Antibody mutations at a helix and loop site on a YdhG-like protein

The site on this YdhG-like domain-containing protein from Bacteroidota posed a problem of mixed chemistry. Its helices and loops placed charged and amide side chains, which need polar partners when buried, right beside leucines, prolines and a tyrosine, which suit nonpolar cover. An antibody Fv had to accommodate both kinds of surface.

Target sequence: MDNRINNEVSENMDRLDLPLRNEIQNLRYIILNANENLEENMKWNAPNYHIKDADRITMKLYPPNQIQIIFHRGAKTQAQPEEKLLANDFGLLDWKSNDRAVLTLKDINDIELNKGKITSLVQSWLAATT

Starting Fv: VH: EVQLVESGGGLVQPGGSLRLSCAASGYTSGGYIIHWVRQAPGKGLEWVARVNLDKGTASYNQKFKGRFTLSVDNSKNTAYLQMNSLRAEDTAVYYCARDGLMWWGQGTLVTVSS VL: DIQMTQSPSSLSASVGDRVTITCRSSQSITPYNGLYFLHWYQQKPGKAPKLLIYTANLLQSGVPSRFSGSGSGTDFTLTISSLQPEDFATYFCSQSDQIPYTFGQGTKVEIK

Here is the predicted structure of the unmutated complex.
């Protein structure tokens, strides 16, 4: 097991006891295992993933019938890139801007089928933004 | 499809003990939270306790504090409810359920009677 | 502990009727990002409860769209827009905002 699993996040996921808790737990491991320098905390009332205090990946757990992984560059406004930060998104990302994209997962099968692609998206996002 | 199977119910005398099991099937990478909910004959639902199968961390309805204890066997995806000092009012169907009480087992009947 | 009070305790209705069941909590249910941890269950005799609606208004997969939920704070409602023969059952609300989780007393919906 990845020892970077954050206790506060775990306690909050247990407290919320959402129907997709099993899926959320699976995604926490996939995201952390994608890059050894990622750290996990609670931010914006959800699981958040940062590298050297730069926030980069955050879950959105509402509505509770899906899980969204938000790829971003943090809260501080930055100049927009001229093009999308990832050239290959496997057709999985809904781009909100050139530096903000959303992956939506509905159940454990989505996660299992796409584990490799999710890992690649996390790795590519961090490479493009750090 | 996730299934939950309760077992261990039966007839027991007041003051006796009984251990219920809840076996969960299906893949989990972080363990399930298993809840116990009971229903006395013709009555409503009462939440008893829950346990995190991965961590073994349990929370109890204070009504049952000291009499009911949860434990886990994570290798079997199984939670155990140890019920001690049983009373007639503990007679109920005991259901297990997982994560958000979304998935329920079939229930196991506990009868506490002389 | 948060106590959950349902109204009515029972009702008689005909197929096609609109049915409304209310649930009131003794304390405000605290939202998580607009989600109220207030849920509705259906139970038929001899069966385990079945989740219908979670977080006040989100319909569980496979549940017919004639079921709906609404409410916030302390007051919540389950509505069945056009009652069907399979809907004669007992309905419970529950809260999972605080331990212990608690349930309403139930509302038995019977055929008229």
């Amino acid at each position: 097991m990845d020892n970077r699993i954050n206790n506060e996040v775990s306690e909050n996921m247990d407290r919320l006891d959402l129907p997709l808790r099993n899926e959320i737990q699976n995604l926490r491991y996939i995201i952390l295992n994608a890059n050894e320098n990622l750290e996990e905390n609670m931010k914006w009332n959800a699981p958040n993933y940062h590298i050297k205090d730069a926030d980069r990946i955050t879950m959105k757990l509402y509505p509770p019938n899906q899980i969204q992984i938000i790829f971003h560059r943090g809260a501080k406004t930055q100049a927009q890139p001229e093009e999308k930060l990832l050239a290959n998104d496997f057709g999985l990302l809904d781009w909100k801007s050139n530096d903000r994209a959303v992956l939506t997962l509905k159940d454990i099968n989505d996660i299992e089928l796409n584990k490799g692609k999710i890992t690649s998206l996390v790795q590519s996002w961090l490479a493009a933004t750090t | 499809e996730v299934q939950l199977v309760e077992s261990g119910g039966g007839l027991v005398q007041p003051g006796g003990s009984l251990r219920l099991s809840c076996a969960a099937s299906g893949y989990t990478s972080g363990g399930y939270i298993i809840h116990w909910v009971r229903q006395a004959p013709g009555k409503g639902l009462e939440w008893v306790a829950r346990v995190n199968l991965d961590k073994g961390t349990a929370s109890y309805n204070q009504k049952f504090k000291g009499r009911f204890t949860l434990s886990v066997d994570n290798s079997k995806n199984t939670a155990y409810l140890q019920m001690n000092s049983l009373r007639a009012e503990d007679t109920a169907v005991y259901y297990c359920a997982r994560d958000g009480l979304m998935w329920w087992g079939q229930g196991t009947l506990v009868t506490v009677s002389s | 502990d948060i106590q959950m009070t349902q109204s009515p305790s029972s009702l008689s209705a005909s197929v096609g009727d609109r049915v409304t069941i209310t649930c009131r909590s003794s304390q405000s249910i605290t939202p998580y990002n607009g989600l109220y941890f207030l849920h509705w269950y259906q139970q038929k005799p001899g069966k385990a409860p079945k989740l219908l609606i979670y977080t006040a208004n989100l319909l569980q997969s496979g549940v017919p769209s004639r079921f709906s939920g609404s409410g916030s704070g302390t007051d919540f409602t389950l509505t069945i827009s056009s009652l069907q023969p399979e809907d004669f059952a007992t309905y419970f609300c529950s809260q999972s905002d605080q331990i212990p989780y608690t349930f309403g007393q139930g509302t038995k919906v019977e055929i008229k």

All structures and binding outcomes here were predicted by computation, and none was measured. Numbering runs sequentially along each chain. Antibody residues are marked VH or VL, and unmarked residues belong to the target. Each round was compared with the baseline, the best design up to that point.

1. VL L58Q/Y101W was computed to be unfavorable. In CDR-L2, VL Leu58 had rested against the target's Pro64 and Asn65, whereas glutamine kept only Pro64. The tryptophan in CDR-L3 pressed against Asp17, which the tyrosine had only grazed. Elsewhere, hydrogen bonds disappeared between the VH Tyr27 backbone and Asn22, and between VH Arg50 and the Asp14 backbone. A polar amide may have been poorer cover for proline, but either mutation could have been responsible. The starting design remained the baseline.

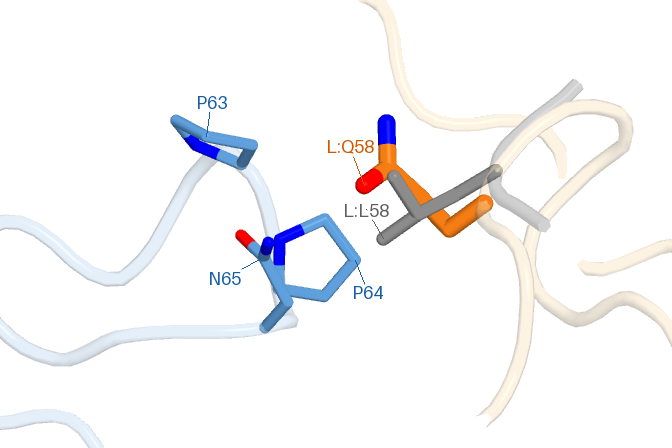
VL L58Q is shown near Pro63, Pro64 and Asn65, with the old side chain gray, the new one orange and the target's residues blue. Only one of the repeated predictions is pictured each time, with dashes for its possible hydrogen bonds; the description keeps to bonds found in a majority of the models.

2. The pair VH D99V and VL Y32I was also computed to be unfavorable. VH Asp99 in CDR-H3 had only skirted the target around Asp17 and Arg21, and valine settled against Pro19. In CDR-L1, VL Tyr32 had covered Leu16 and Asn45 and hydrogen-bonded to the Asn45 backbone; isoleucine retained just Leu16. VL Asn33 picked up a bond to that backbone, but VH Tyr27 and VH Thr28 lost theirs to Asn22. The added nonpolar contact apparently did not repay these losses, and neither mutation was kept.

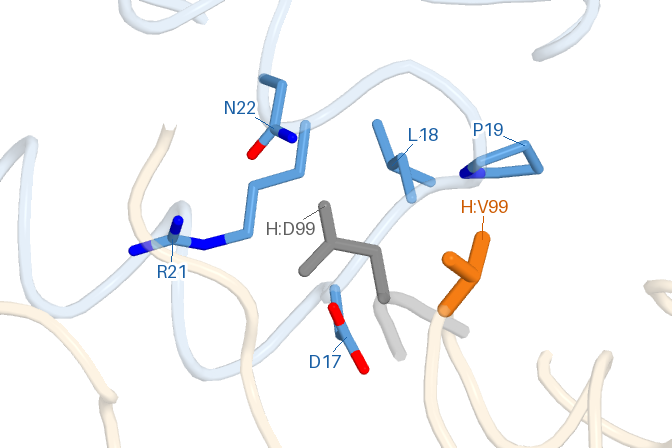
VH D99V is shown with Asp17, Leu18, Pro19, Arg21 and Asn22.

3. Combining VH G100Y with VL F37M was computed to be unfavorable, leaving the baseline unchanged. VH Gly100 had used its backbone to bond with both the main chain and the side chain of Asp17. Tyrosine lay against Asp17 and Pro19 but gave up the main-chain pairing, perhaps because its bulk prevented a close approach. Methionine scarcely reached Leu16 and Leu18, which the VL Phe37 ring had covered. VH Met102 also left Pro19, and the VH Tyr27 bond to Asn22 was lost.

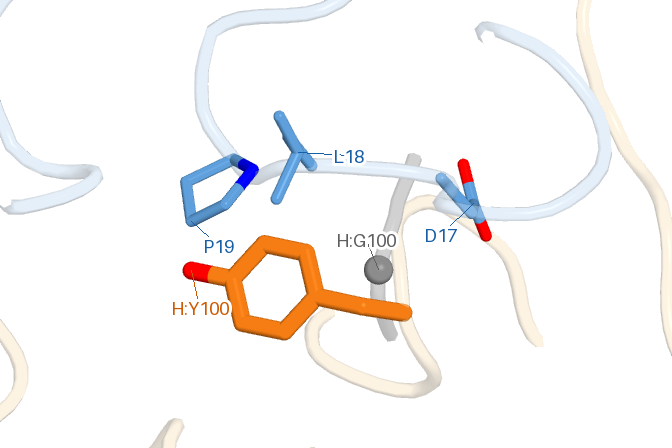
VH G100Y is shown beside Asp17, Leu18 and Pro19.

4. VH R50D with VL Y32R/N33Y was computed to be strongly unfavorable and was discarded. VH Arg50 in CDR-H2 had bonded to the Asp14 backbone, VL Tyr32 had engaged Leu16 and Asn45, and VL Asn33 had touched Tyr62. The variant could not be placed reliably on the target, so its contacts were unknown. Putting a carboxylate near Asp14 and Asp17 was one plausible liability.

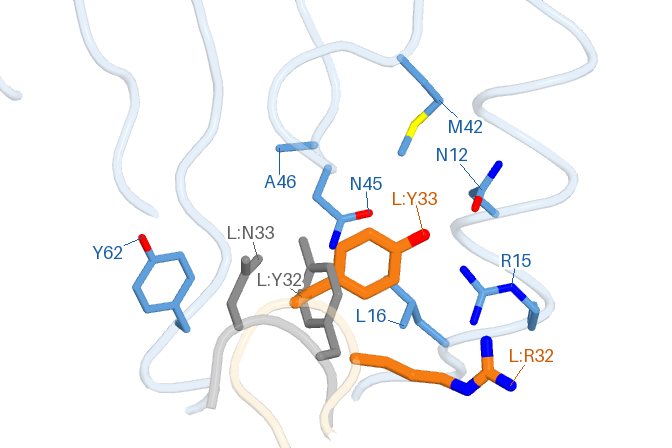
VL Y32R/N33Y is laid onto the earlier design's pose, near Arg15, Leu16, Asn45 and Tyr62.

5. VH I33N/G100L was computed to be strongly unfavorable as well, and the baseline stood. VH Ile33 in CDR-H1 had nestled against Asp14, Asp17 and Arg21, while VH Gly100 held Asp17. No dependable model of the new complex emerged. Asparagine may have fitted the nonpolar stems of those charged residues less well, or leucine may have crowded the backbone pairing.

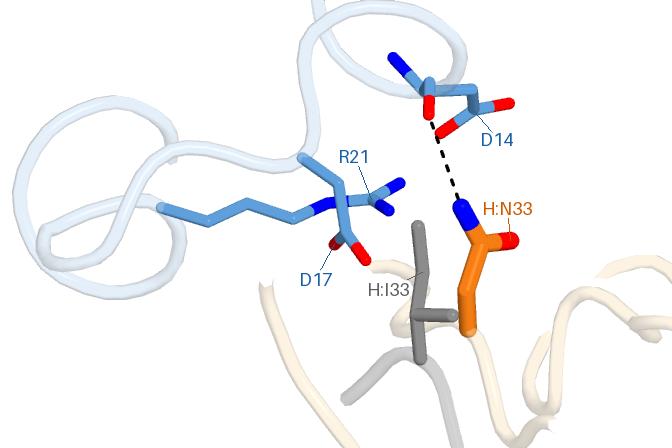
VH I33N is shown with Asp14, Asp17 and Arg21.

6. For VH I33L/R50L, the change was computed to be highly unfavorable, with no trustworthy binding geometry, and it was dropped. Leucine preserved the nonpolar character of VH Ile33 but altered its branching. In place of VH Arg50, it offered no side-chain donor for the Asp14 backbone. Shape, lost polarity or both could have mattered.

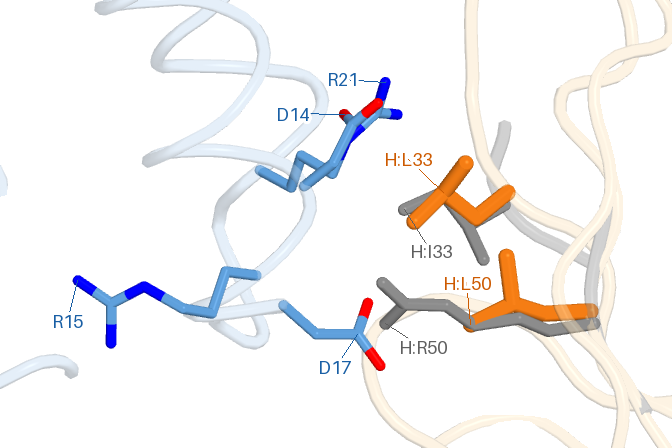
VH I33L/R50L is overlaid on the earlier design's pose, alongside Asp14, Arg15, Asp17 and Arg21.

7. On its own, VL Y54D was computed to be strongly unfavorable. This framework tyrosine had lain against the target's Pro19 and Pro64, and with aspartate the complex had no convincing arrangement. Aromatic faces pair well with proline rings, so a short, charged replacement probably removed important packing. The tyrosine stayed.

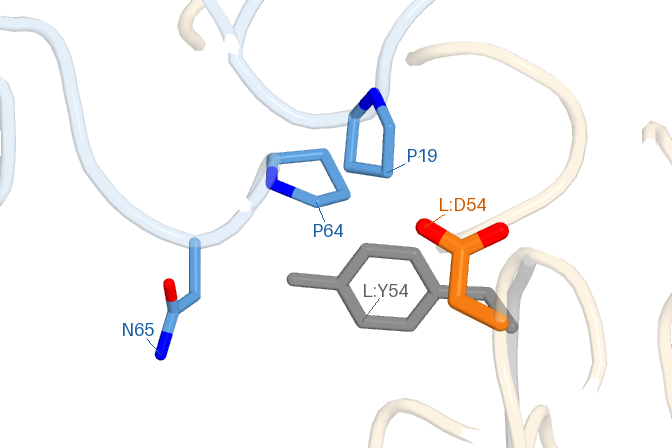
VL Y54D is placed on the earlier design's pose, with Pro19, Pro64 and Asn65.

8. VH T28L together with VL I99L was computed to be favorable and became the baseline. VH Thr28 had hydrogen-bonded to Asn22, but leucine made no persistent contact, and the neighboring VH Tyr27 bond to Asn22 also went. VL position 99 in CDR-L3 had no stable contact with the target before or after. The contacts did not explain the gain, although they suggested that these particular bonds to Asn22 were dispensable.

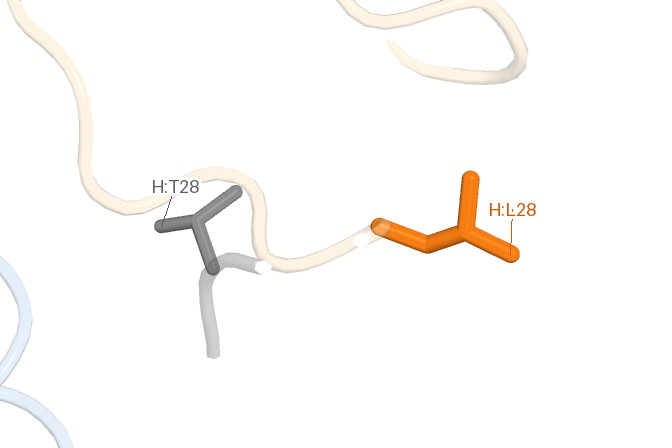
VH T28L is shown with the old binder laid onto the new pose and no target residue close enough to draw.

9. VH R50Q/G100S plus VL Y32R was computed to be very unfavorable against the new baseline and was not retained. The original residues had bonded to Asp14, Asp17 and Asn45, respectively; the variant's position on the target was uncertain. All the replacements could form hydrogen bonds, which suggested that polarity alone did not substitute for the original shapes and charges.

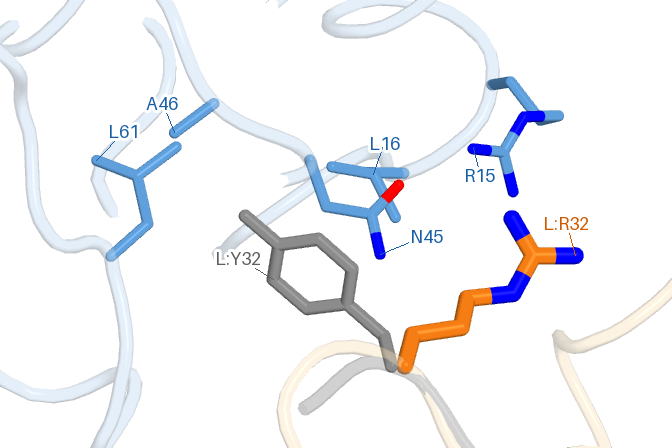
VL Y32R is superimposed on the earlier design's pose, near Arg15, Leu16, Asn45, Ala46 and Leu61.

10. At the same positions, VH R50K/G100K with VL Y32D was computed to be strongly unfavorable, again without a reliable complex. Lysine kept the charge of VH Arg50 but lacked its flat guanidinium group. The other mutations put a long side chain where glycine had approached Asp17, and a carboxylate where a ring had covered Leu16. Their effects could not be separated, and the baseline held.

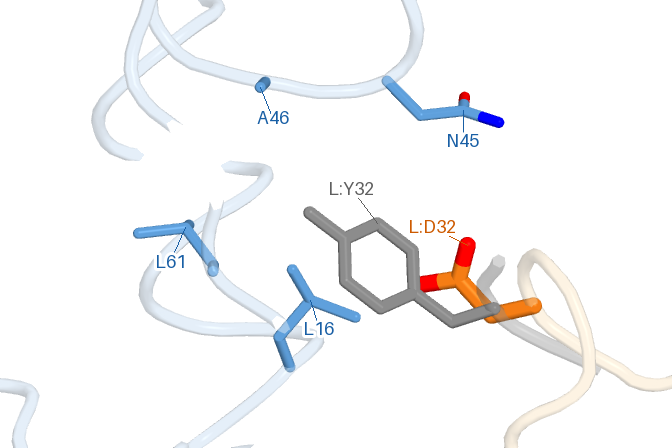
VL Y32D is laid onto the earlier design's pose, beside Leu16, Asn45, Ala46 and Leu61.

11. VH G31K/R50K was computed to be strongly unfavorable and was set aside. VH Gly31 in CDR-H1 had made a backbone hydrogen bond to the target's Arg21, so lysine there may have brought crowding or charge repulsion. The bond from VH Arg50 to the Asp14 backbone was also at stake, but the model was too uncertain to show what survived.

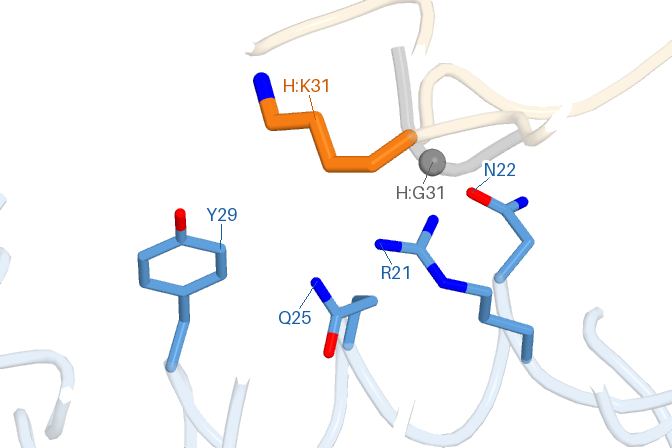
VH G31K is overlaid on the earlier design's pose, with Arg21, Asn22, Gln25 and Tyr29.

12. The single mutation VH M102S was computed to be favorable and was carried forward. Serine at this CDR-H3 position still touched Pro19, as methionine had. VH Asp99 shifted from Pro19 to Arg21, VH Arg50 gained a salt bridge with Asp17, and the VH Ser29 backbone bonded to Asn26. VL Tyr32, meanwhile, lost its hold on Asn45. The smaller side chain may have let VH settle more closely against the polar part of the site.

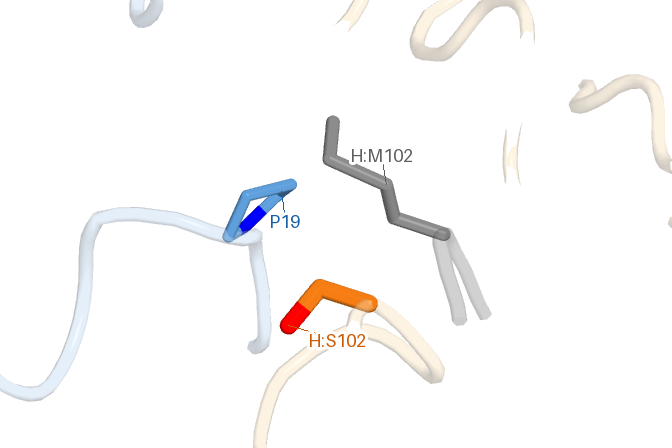
VH M102S is shown next to Pro19.

13. VH L28T/L53T with VL L58Y was computed to be favorable and became the next baseline. VL position 58 moved from Pro64 and Asn65 to Pro63 and Pro64, plausibly giving the adjacent prolines an aromatic partner. The restored VH Thr28 and the new VH Thr53 in CDR-H2 made no lasting target contacts. However, neighboring VH Asp54 gained a salt bridge with Arg21 and a hydrogen bond to Gln25, and VL Tyr32 regained the Asn45 backbone. The bridge from VH Arg50 to Asp17 was lost, as were contacts from VH Tyr32 to Asn22 and VL Asn33 to Asn45. No one mutation could be credited.

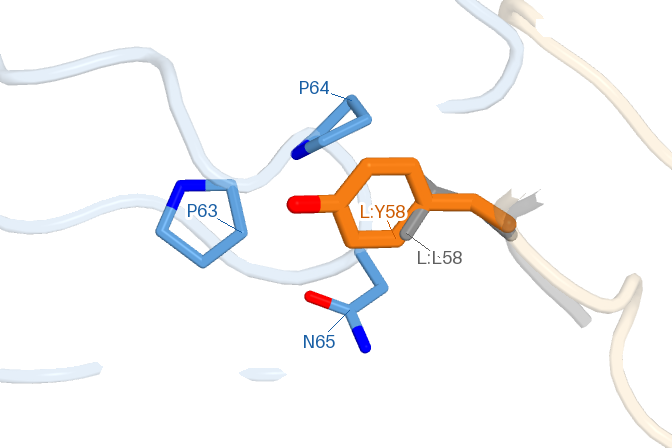
VL L58Y is shown with Pro63, Pro64 and Asn65.

14. VH Y27R/Y32G with VL Y32W was computed to be strongly unfavorable and was rejected. Arginine at VH position 27 kept the contact with Ile108 but lost the tyrosine's hydrogen bond to Asn109. VH position 32 only brushed Arg21 either way, yet the backbone bonds from VH Ser29 to Asn22 and Asn26, and from VH Gly31 to Asn22, vanished. The VL tryptophan still covered Leu16 and bonded to Asn45, though no longer to its backbone. Removing the VH rings may have unsettled CDR-H1.

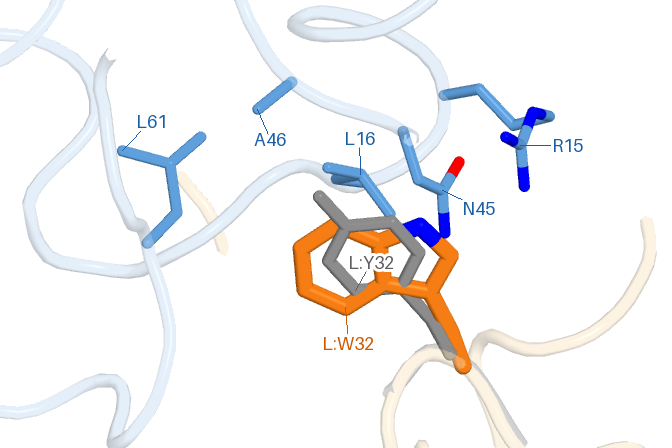
VL Y32W is shown near Arg15, Leu16, Asn45, Ala46 and Leu61.

The best design came from round 13 and carried VH L53T/M102S and VL L58Y/I99L. It was computed to be far more favorable than the start, with a confidently modelled interface.

Final Fv: VH: EVQLVESGGGLVQPGGSLRLSCAASGYTSGGYIIHWVRQAPGKGLEWVARVNTDKGTASYNQKFKGRFTLSVDNSKNTAYLQMNSLRAEDTAVYYCARDGLSWWGQGTLVTVSS VL: DIQMTQSPSSLSASVGDRVTITCRSSQSITPYNGLYFLHWYQQKPGKAPKLLIYTANYLQSGVPSRFSGSGSGTDFTLTISSLQPEDFATYFCSQSDQLPYTFGQGTKVEIK

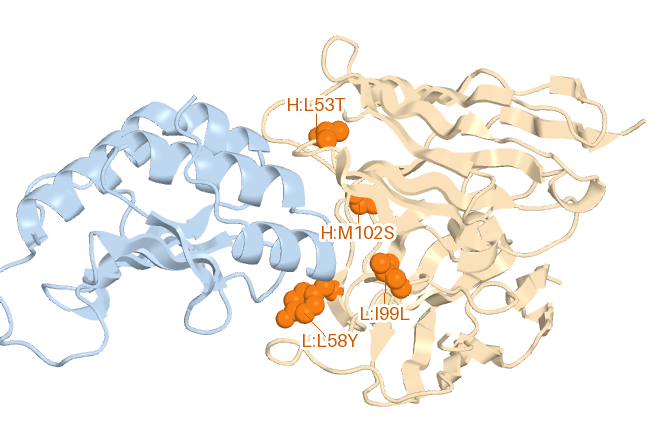
The whole final complex is shown with the target pale blue, the binder pale orange and the side chains that differ from the start as orange spheres.

On the polar side of this site, the predictions favored VH Gly100 and VH His35 bonding to Asp17, VH Arg50 and VH Asn52 bonding to Asp14, and VH Ile33 packed against Asp14 and Arg21. Carboxylates at VH positions 54 and 99 paired with Arg21, although the latter also lay close to the like-charged Asp17. CDR-H1 backbone bonds held Asn22 and Asn26, with VH Tyr27 reaching Ile108 and Asn109. Beside Pro19, VH position 102 did better with a small serine than with methionine.

On the nonpolar side, the predictions favored aromatic rings: VL Tyr32 and VL Phe37 on the leucines, and VL Tyr54 and VL Tyr58 on the prolines. The clearest thing to avoid was aspartate at VL position 54. Every variant replacing VH Arg50, VH Gly100, VH Ile33 or VL Tyr32 was also predicted to be worse, but each carried other mutations, so the case for keeping any one of them was less direct.